The target is a helix-turn-helix domain-containing protein from Eubacteriales.

Target sequence: MNKYTPPDFETIQKANAGDFAAMQKLLAHYNAYIMFFATHNGVVNYVYAEEIKARLMKAVLKFDIDR

Starting antibody Fv, with each chain numbered sequentially: VH: QVQLVQSGAEVKKPGASVKVSCRASGYTFNQNRFSWVRQAPGQGLEWMGWIAPYQNVVDYSQKLQGRVTMTTDTSTNTVYMELRTLQSDDTAVYYCARPRTPDESSEDGKRTIVWGQGTTVTVSS VL: DVVMTQSPLSLPVTLGQPASISCRSSQSLLDSDGDTNLNWFQQGPGQSPRRLIYKVSNRLSGVPDRFSGSGSGTDFTLKISRVEAEDVGVYYCMQKNDGQSTFGGGTKVEIK

A model of the two together, with the target as the first chain:
């Protein structure tokens, strides 16, 4: 997937509704971004990476997609 | 169209707990988050919280935080709502609900709601 | 917590006449993006609630155009231009904010 291409709206819509496969697809799309924030001095903190993923999932589920 | 089937009526004493179940079809179970809403006799609707089953993410109303727990059993496509330390004003019909999926409608799909049939919980001494 | 206050609590109306239901929030529902997630629900006798209006003024498919929503900030209104017998029931406003939802106390519409 092109890193500059946003996820399609259907994937976002499904993830917002609680679709598990769509959420995993969304997390995979942002994996490089997640790892960027989880890396300090060239060392990946995998516990923090999982925390960022959990925060992203909750944010997606809380988002008002009808806007 | 998927239906939400809830467990039967319950009678409880003050101080007890109740656990209400809500069963959905398998493909909609992993495609939806589920909300719980209750309605006391002669009263309005009260939102209790929601759960996203496979993500294991919950959000509870601030009023009920600490007394409510929502869980899932993915092997039976069931969500649960447990309310602890029951009082008489917890007497209500408890509903599970989910948004309608795009597969079920071409218009306003996510804006419409599929409701369970409701579960009457009576708390009396 | 956001508190939603409806008035009146009971609204007897003459068939064919207009009805107006007020909903007020304890804080502004205008979010940082300029949107307002204020909904109206209808619950007929013995029926499950259904959504009529989302985002203040948008009718769902199948909702008659005699229903209209308006308002901003903290004050919102649902209007029925000509009440019909099928409109009997309880109407709720509901706000959504940051994953939390709050219903108003309800307004019972009945034909007098």

All structures and binding effects here are computed, and it would take experiments to confirm them.

## Design 1: Light CDR1

Light D35T+N37L replaces Asp35 and Asn37, whose partners are unknown because the starting antibody cannot be placed reliably on the target. The pair is expected to leave binding as is. The placement stays uncertain, and the start remains the reference, the best design so far.

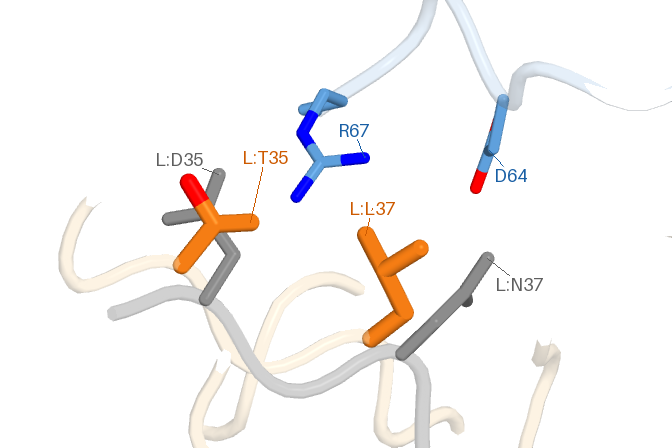
Light D35T+N37L beside target Asp64 and Arg67, with old side chains in gray, new ones in orange and target residues in blue. Each close-up shows one of several predicted models, with close polar atoms joined by dashes; some don't hold up in repeat predictions, and the text doesn't count them.

## Design 2: Light position 33

Light D33L trades another CDR1 aspartate, also without known contacts, for a hydrophobic leucine. Introduced into the binder, it gives a predicted affinity that is conserved. No clear binding mode emerges, and Asp33 stays.

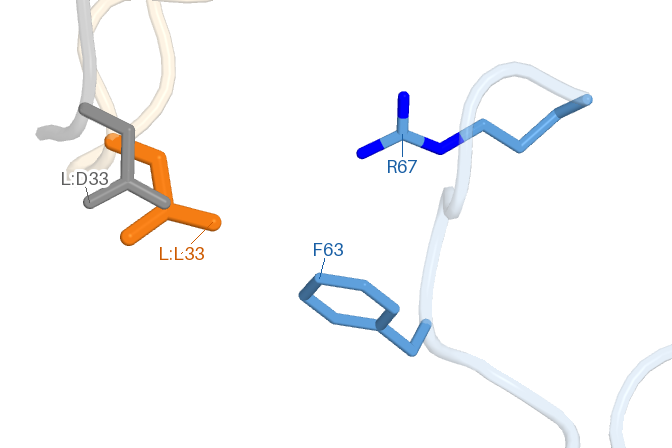
Light D33L with target Phe63 and Arg67.

## Design 3: Heavy position 50

Heavy W50V shrinks Trp50, a CDR2 residue whose role is so far unresolved. Per the prediction, it appears to compromise binding. Losing a broad aromatic surface may be the cost, though no dependable contacts confirm this. Trp50 stays.

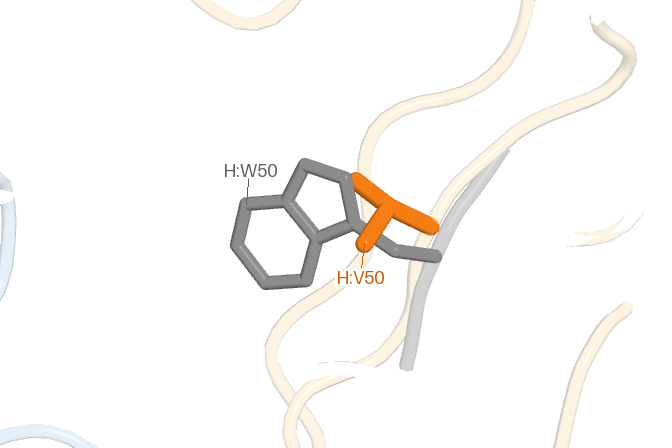
Heavy W50V, with the old binder laid onto the new pose and no target residue close enough to draw.

## Design 4: Three aromatics

Heavy Q55W+V58Y+R111Y puts rings in place of CDR2's Gln55 and Val58 and CDR3's Arg111, none with established partners. The variant's modelled grip is looser than before. Its structure is too uncertain to single out a cause, and all three swaps are dropped.

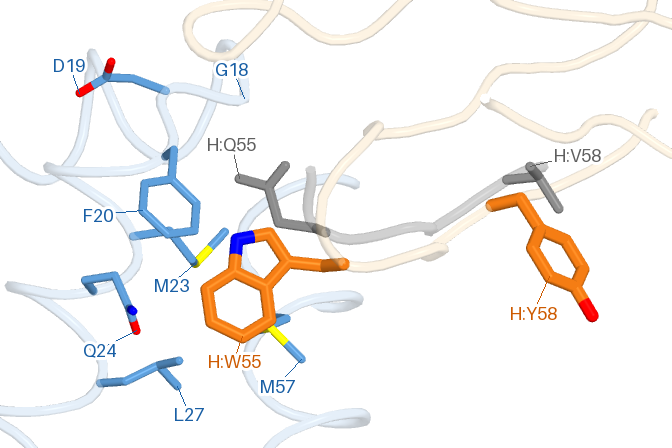
Heavy Q55W+V58Y with target Gly18, Asp19, Phe20, Met23, Gln24, Leu27 and Met57.

## Design 5: Three charges

Heavy D59S+K110A and light D31Y neutralize Asp59 in heavy CDR2, Lys110 in heavy CDR3 and Asp31 in light CDR1, whose contacts are likewise unknown. They leave the antibody an equally good binder by prediction. It still lacks a convincing position, and the reference stands.

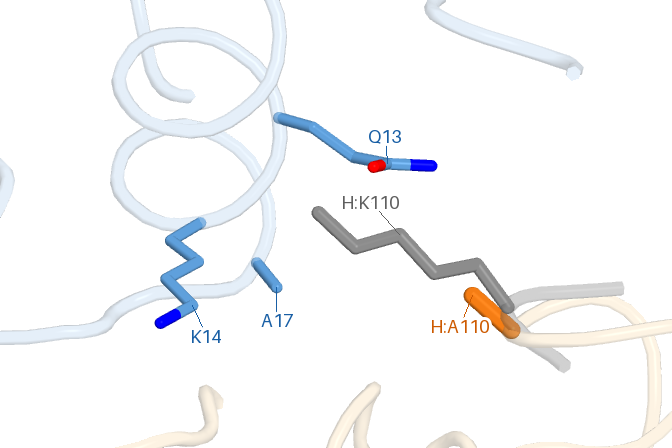
Heavy K110A with target Gln13, Lys14 and Ala17.

## Design 6: Light-chain aspartates

Light N37D+K55D adds negative charge at CDR1's Asn37 and CDR2's Lys55, neither yet assigned a partner. This is expected to weaken binding. Repulsion from acidic target residues is plausible, but the model is too unsure to show it. Neither swap is kept.

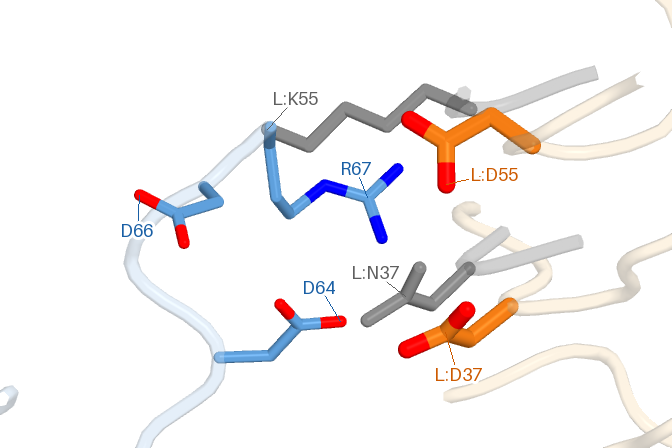
Light N37D+K55D with target Asp64, Asp66 and Arg67.

## Design 7: Heavy CDR2

Heavy W50E+V57I makes Trp50 acidic and slightly enlarges Val57, both still without defined contacts. Introduced together, they give a computed affinity that is compromised, and are discarded. There is no reliable structure to consult, but both losing designs that alter position 50 remove its ring, suggesting that the tryptophan matters.

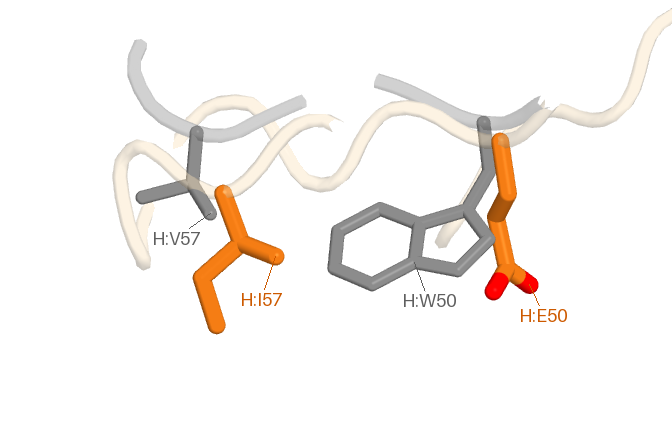
Heavy W50E+V57I, with the old binder laid onto the new pose and no target residue within drawing range.

## Design 8: Heavy CDR1

Heavy Q31W+R33F replaces polar Gln31 and Arg33, whose partners are undetermined, with aromatics. In the calculation, this appears to compromise binding. The uncertain placement offers no explanation, and the reference is unchanged.

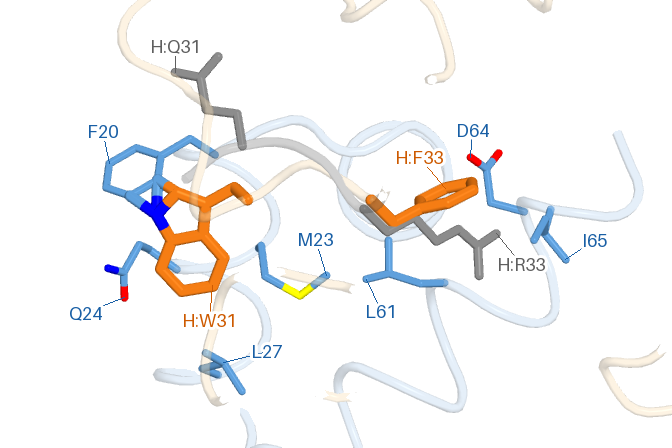
Heavy Q31W+R33F, with the old binder laid onto the new pose, beside target Phe20, Met23, Gln24, Leu27, Leu61, Asp64 and Ile65.

## Design 9: Both CDR1 loops

Heavy R33H and light D31L substitute histidine for Arg33 and leucine for Asp31, again with no known contacts to give up. The predicted grip is no tighter or looser than before. The binding mode remains unresolved, and neither swap carries forward.

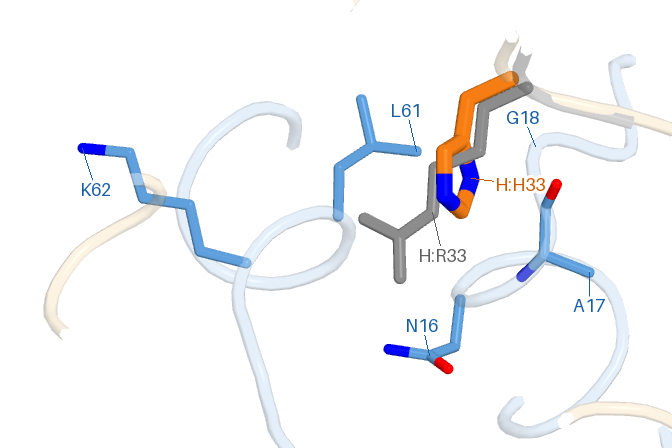
Heavy R33H with target Asn16, Ala17, Gly18, Leu61 and Lys62.

## Design 10: Arginine and lysine

Heavy R33K+K110R exchanges the basic side chains at Arg33 and Lys110, neither reliably located against the target so far. It leaves the antibody a stronger predicted binder and becomes the reference.

A credible pose now appears. Heavy Lys33 hydrogen-bonds to the backbone of the target's Asn16 and Leu61, pairs its own backbone with Ala17, and rests against Ala17 and Leu61. Heavy Arg110 also touches the target's Ala17. Lysine's slender chain and compact amine may fit where arginine or a ring does not, though neither swap is tested alone.

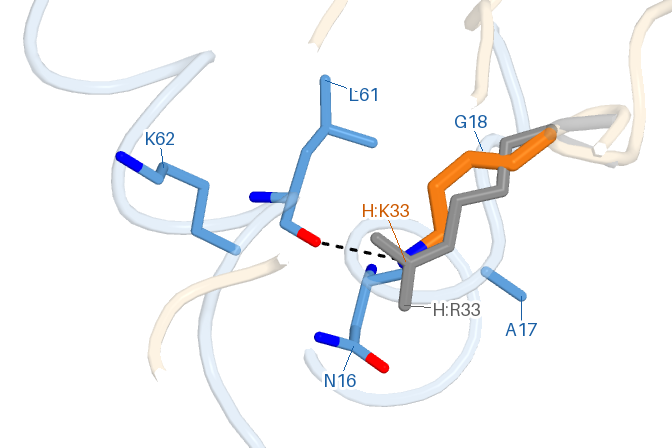
Heavy R33K with target Asn16, Ala17, Gly18, Leu61 and Lys62.

## Design 11: Heavy CDR3 and light CDR1

Heavy P99R comes with light D31Y. Heavy Pro99 makes no lasting contact, while light Asp31 forms a salt bridge with the target's Arg67. The pair is expected to improve binding, and both swaps join the reference.

Heavy Arg99 hydrogen-bonds to the target's Asn16 and lies against Asn16 and Ala17, while light Tyr31 leans on target Arg67. These gains seem to outweigh losing the salt bridge, heavy Arg110's contact with target Ala17 and light Gly99's backbone bond to target Lys62. D31Y was also in the neutral design 5, so its benefit, if any, may depend on its surroundings.

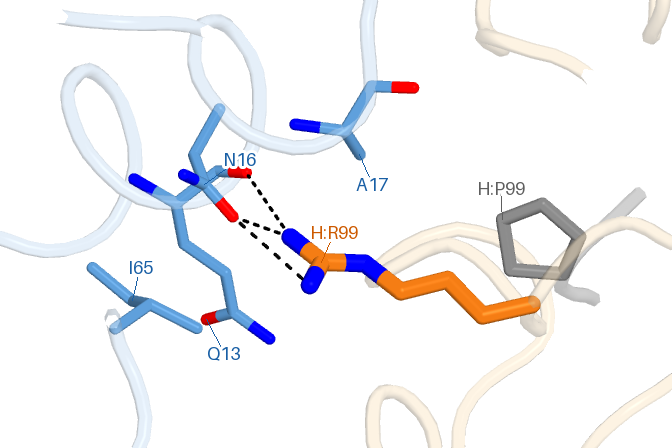
Heavy P99R with target Gln13, Asn16, Ala17 and Ile65.

## Design 12: Heavy position 102

Heavy P102Y replaces a CDR3 proline that sits against the target's Gln13. Introduced into the binder, it gives a predicted affinity that is improved, making this the reference.

Heavy Tyr102 covers the target's Gln13 and Lys14, and hydrogen-bonds to Asp66 and the Gln13 backbone. Light Asp35 gains a salt bridge to target Arg67, although heavy Arg99 loses its bond to target Asn16. This swap stands alone, so it earns the credit, probably because tyrosine offers the helix more surface along with a polar tip.

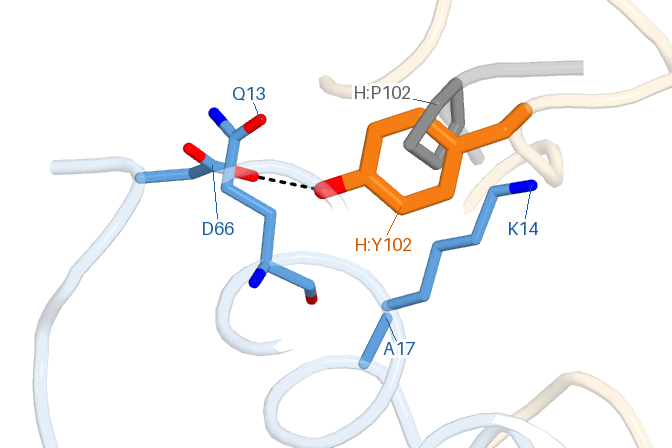
Heavy P102Y with target Gln13, Lys14, Ala17 and Asp66.

## Design 13: Around the target's tail

Heavy R110N accompanies light D35Y+N97H. Heavy Arg110 and light Asp35 form salt bridges with the target's Asp66 and Arg67 respectively, while light Asn97, in CDR3, grazes Asp64. Per the model, the combination appears to be neutral, so the reference stays.

Light Tyr35 hydrogen-bonds to target Asp64 and spreads across Asp64, Asp66 and Arg67. However, both salt bridges vanish, heavy Asn110 only brushes the target, and light His97 finds no stable partner. Gains and losses probably cancel.

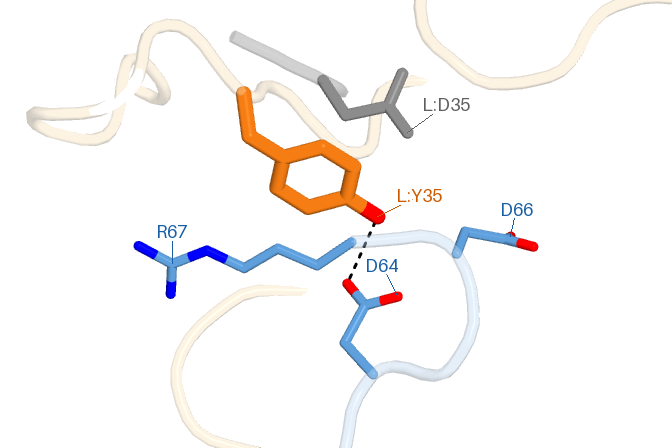
Light D35Y with target Asp64, Asp66 and Arg67.

## Design 14: Light framework

Light Y54D replaces a framework tyrosine that only skims the target's Arg67. The variant's computed grip is looser than before, and Tyr54 is retained.

Light Asp54 makes no persistent contact. Meanwhile, heavy Tyr102 and Arg110 lose their bonds to target Asp66, and light Tyr31 loses its hydrogen bond to target Asp64. The ring may support neighboring loops, or the added charge may repel these aspartates.

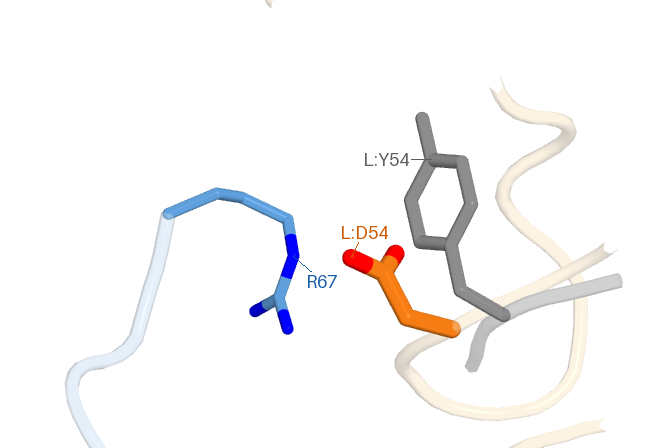
Light Y54D with target Arg67.

## Design 15: Three polar swaps

Heavy N32Q joins light N37S+D98N. Heavy Asn32, in CDR1, lightly touches the target's Ala17, Gly18 and Asp19. Light Asn37 rests on target Arg67, and light Asp98, in CDR3, forms a salt bridge with target Lys62. The swaps leave the antibody a stronger binder in the model, and all are kept.

Heavy Gln32 pairs backbones with target Gly18, light Ser37 hydrogen-bonds to the backbone of target Arg67, and light Asn98's backbone bonds to target Asp64. Heavy Asp59 now bridges to target Lys62. Target Asp66 loses heavy Tyr102 but gains a salt bridge from heavy Arg99 and a backbone bond from heavy Arg111. A better overall fit seems likely, with no single swap separable as the cause.

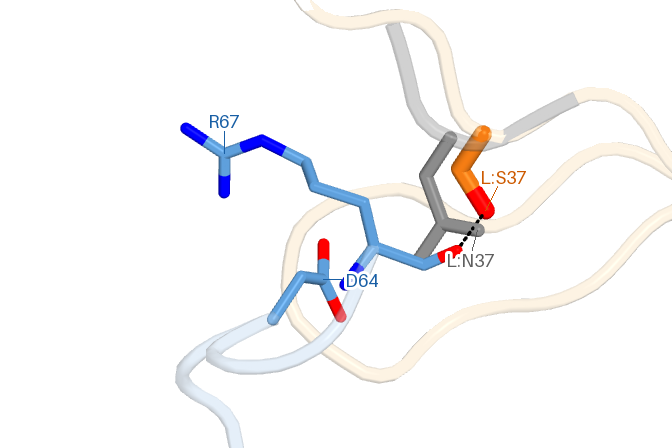
Light N37S with target Asp64 and Arg67.

## What the target wants

Design 15 is the overall best, carrying heavy N32Q+R33K+P99R+P102Y+K110R and light D31Y+N37S+D98N. Its predicted binding is far better than the start's, though confidence in its interface is only moderate.

Final sequence: VH: QVQLVQSGAEVKKPGASVKVSCRASGYTFNQQKFSWVRQAPGQGLEWMGWIAPYQNVVDYSQKLQGRVTMTTDTSTNTVYMELRTLQSDDTAVYYCARRRTYDESSEDGRRTIVWGQGTTVTVSS VL: DVVMTQSPLSLPVTLGQPASISCRSSQSLLYSDGDTSLNWFQQGPGQSPRRLIYKVSNRLSGVPDRFSGSGSGTDFTLKISRVEAEDVGVYYCMQKNNGQSTFGGGTKVEIK

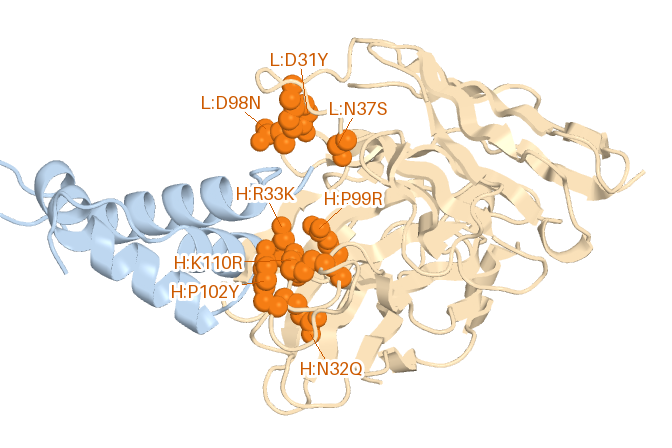
The final complex, with the target in pale blue, the binder in pale orange and side chains that differ from the start as orange spheres.

The predictions favor a binder that hydrogen-bonds to the target's backbone from Asn16 to Phe20, here through heavy Asn30, Gln32, Lys33 and Gln55. They also favor nonpolar cover for target Leu61, from heavy Trp50, Ala52 and Val57, and a tyrosine at heavy 102 against the helix bearing Gln13 and Lys14.

At the target's tail, the models prefer precisely placed charges: heavy Arg99 and Arg110 for Asp66, heavy Asp59 for Lys62, and light Asp33 for Arg67. Neutral polar residues, light Tyr31, Ser37 and Asn98, supply hydrogen bonds to target Asp64 and Arg67.

The predictions argue against an aspartate at light 54. More tentatively, since those poses are uncertain and most swaps came in groups, they disfavor removing heavy Trp50, putting aspartates at light 37 and 55 together, and loading the heavy loops with several new aromatics at once.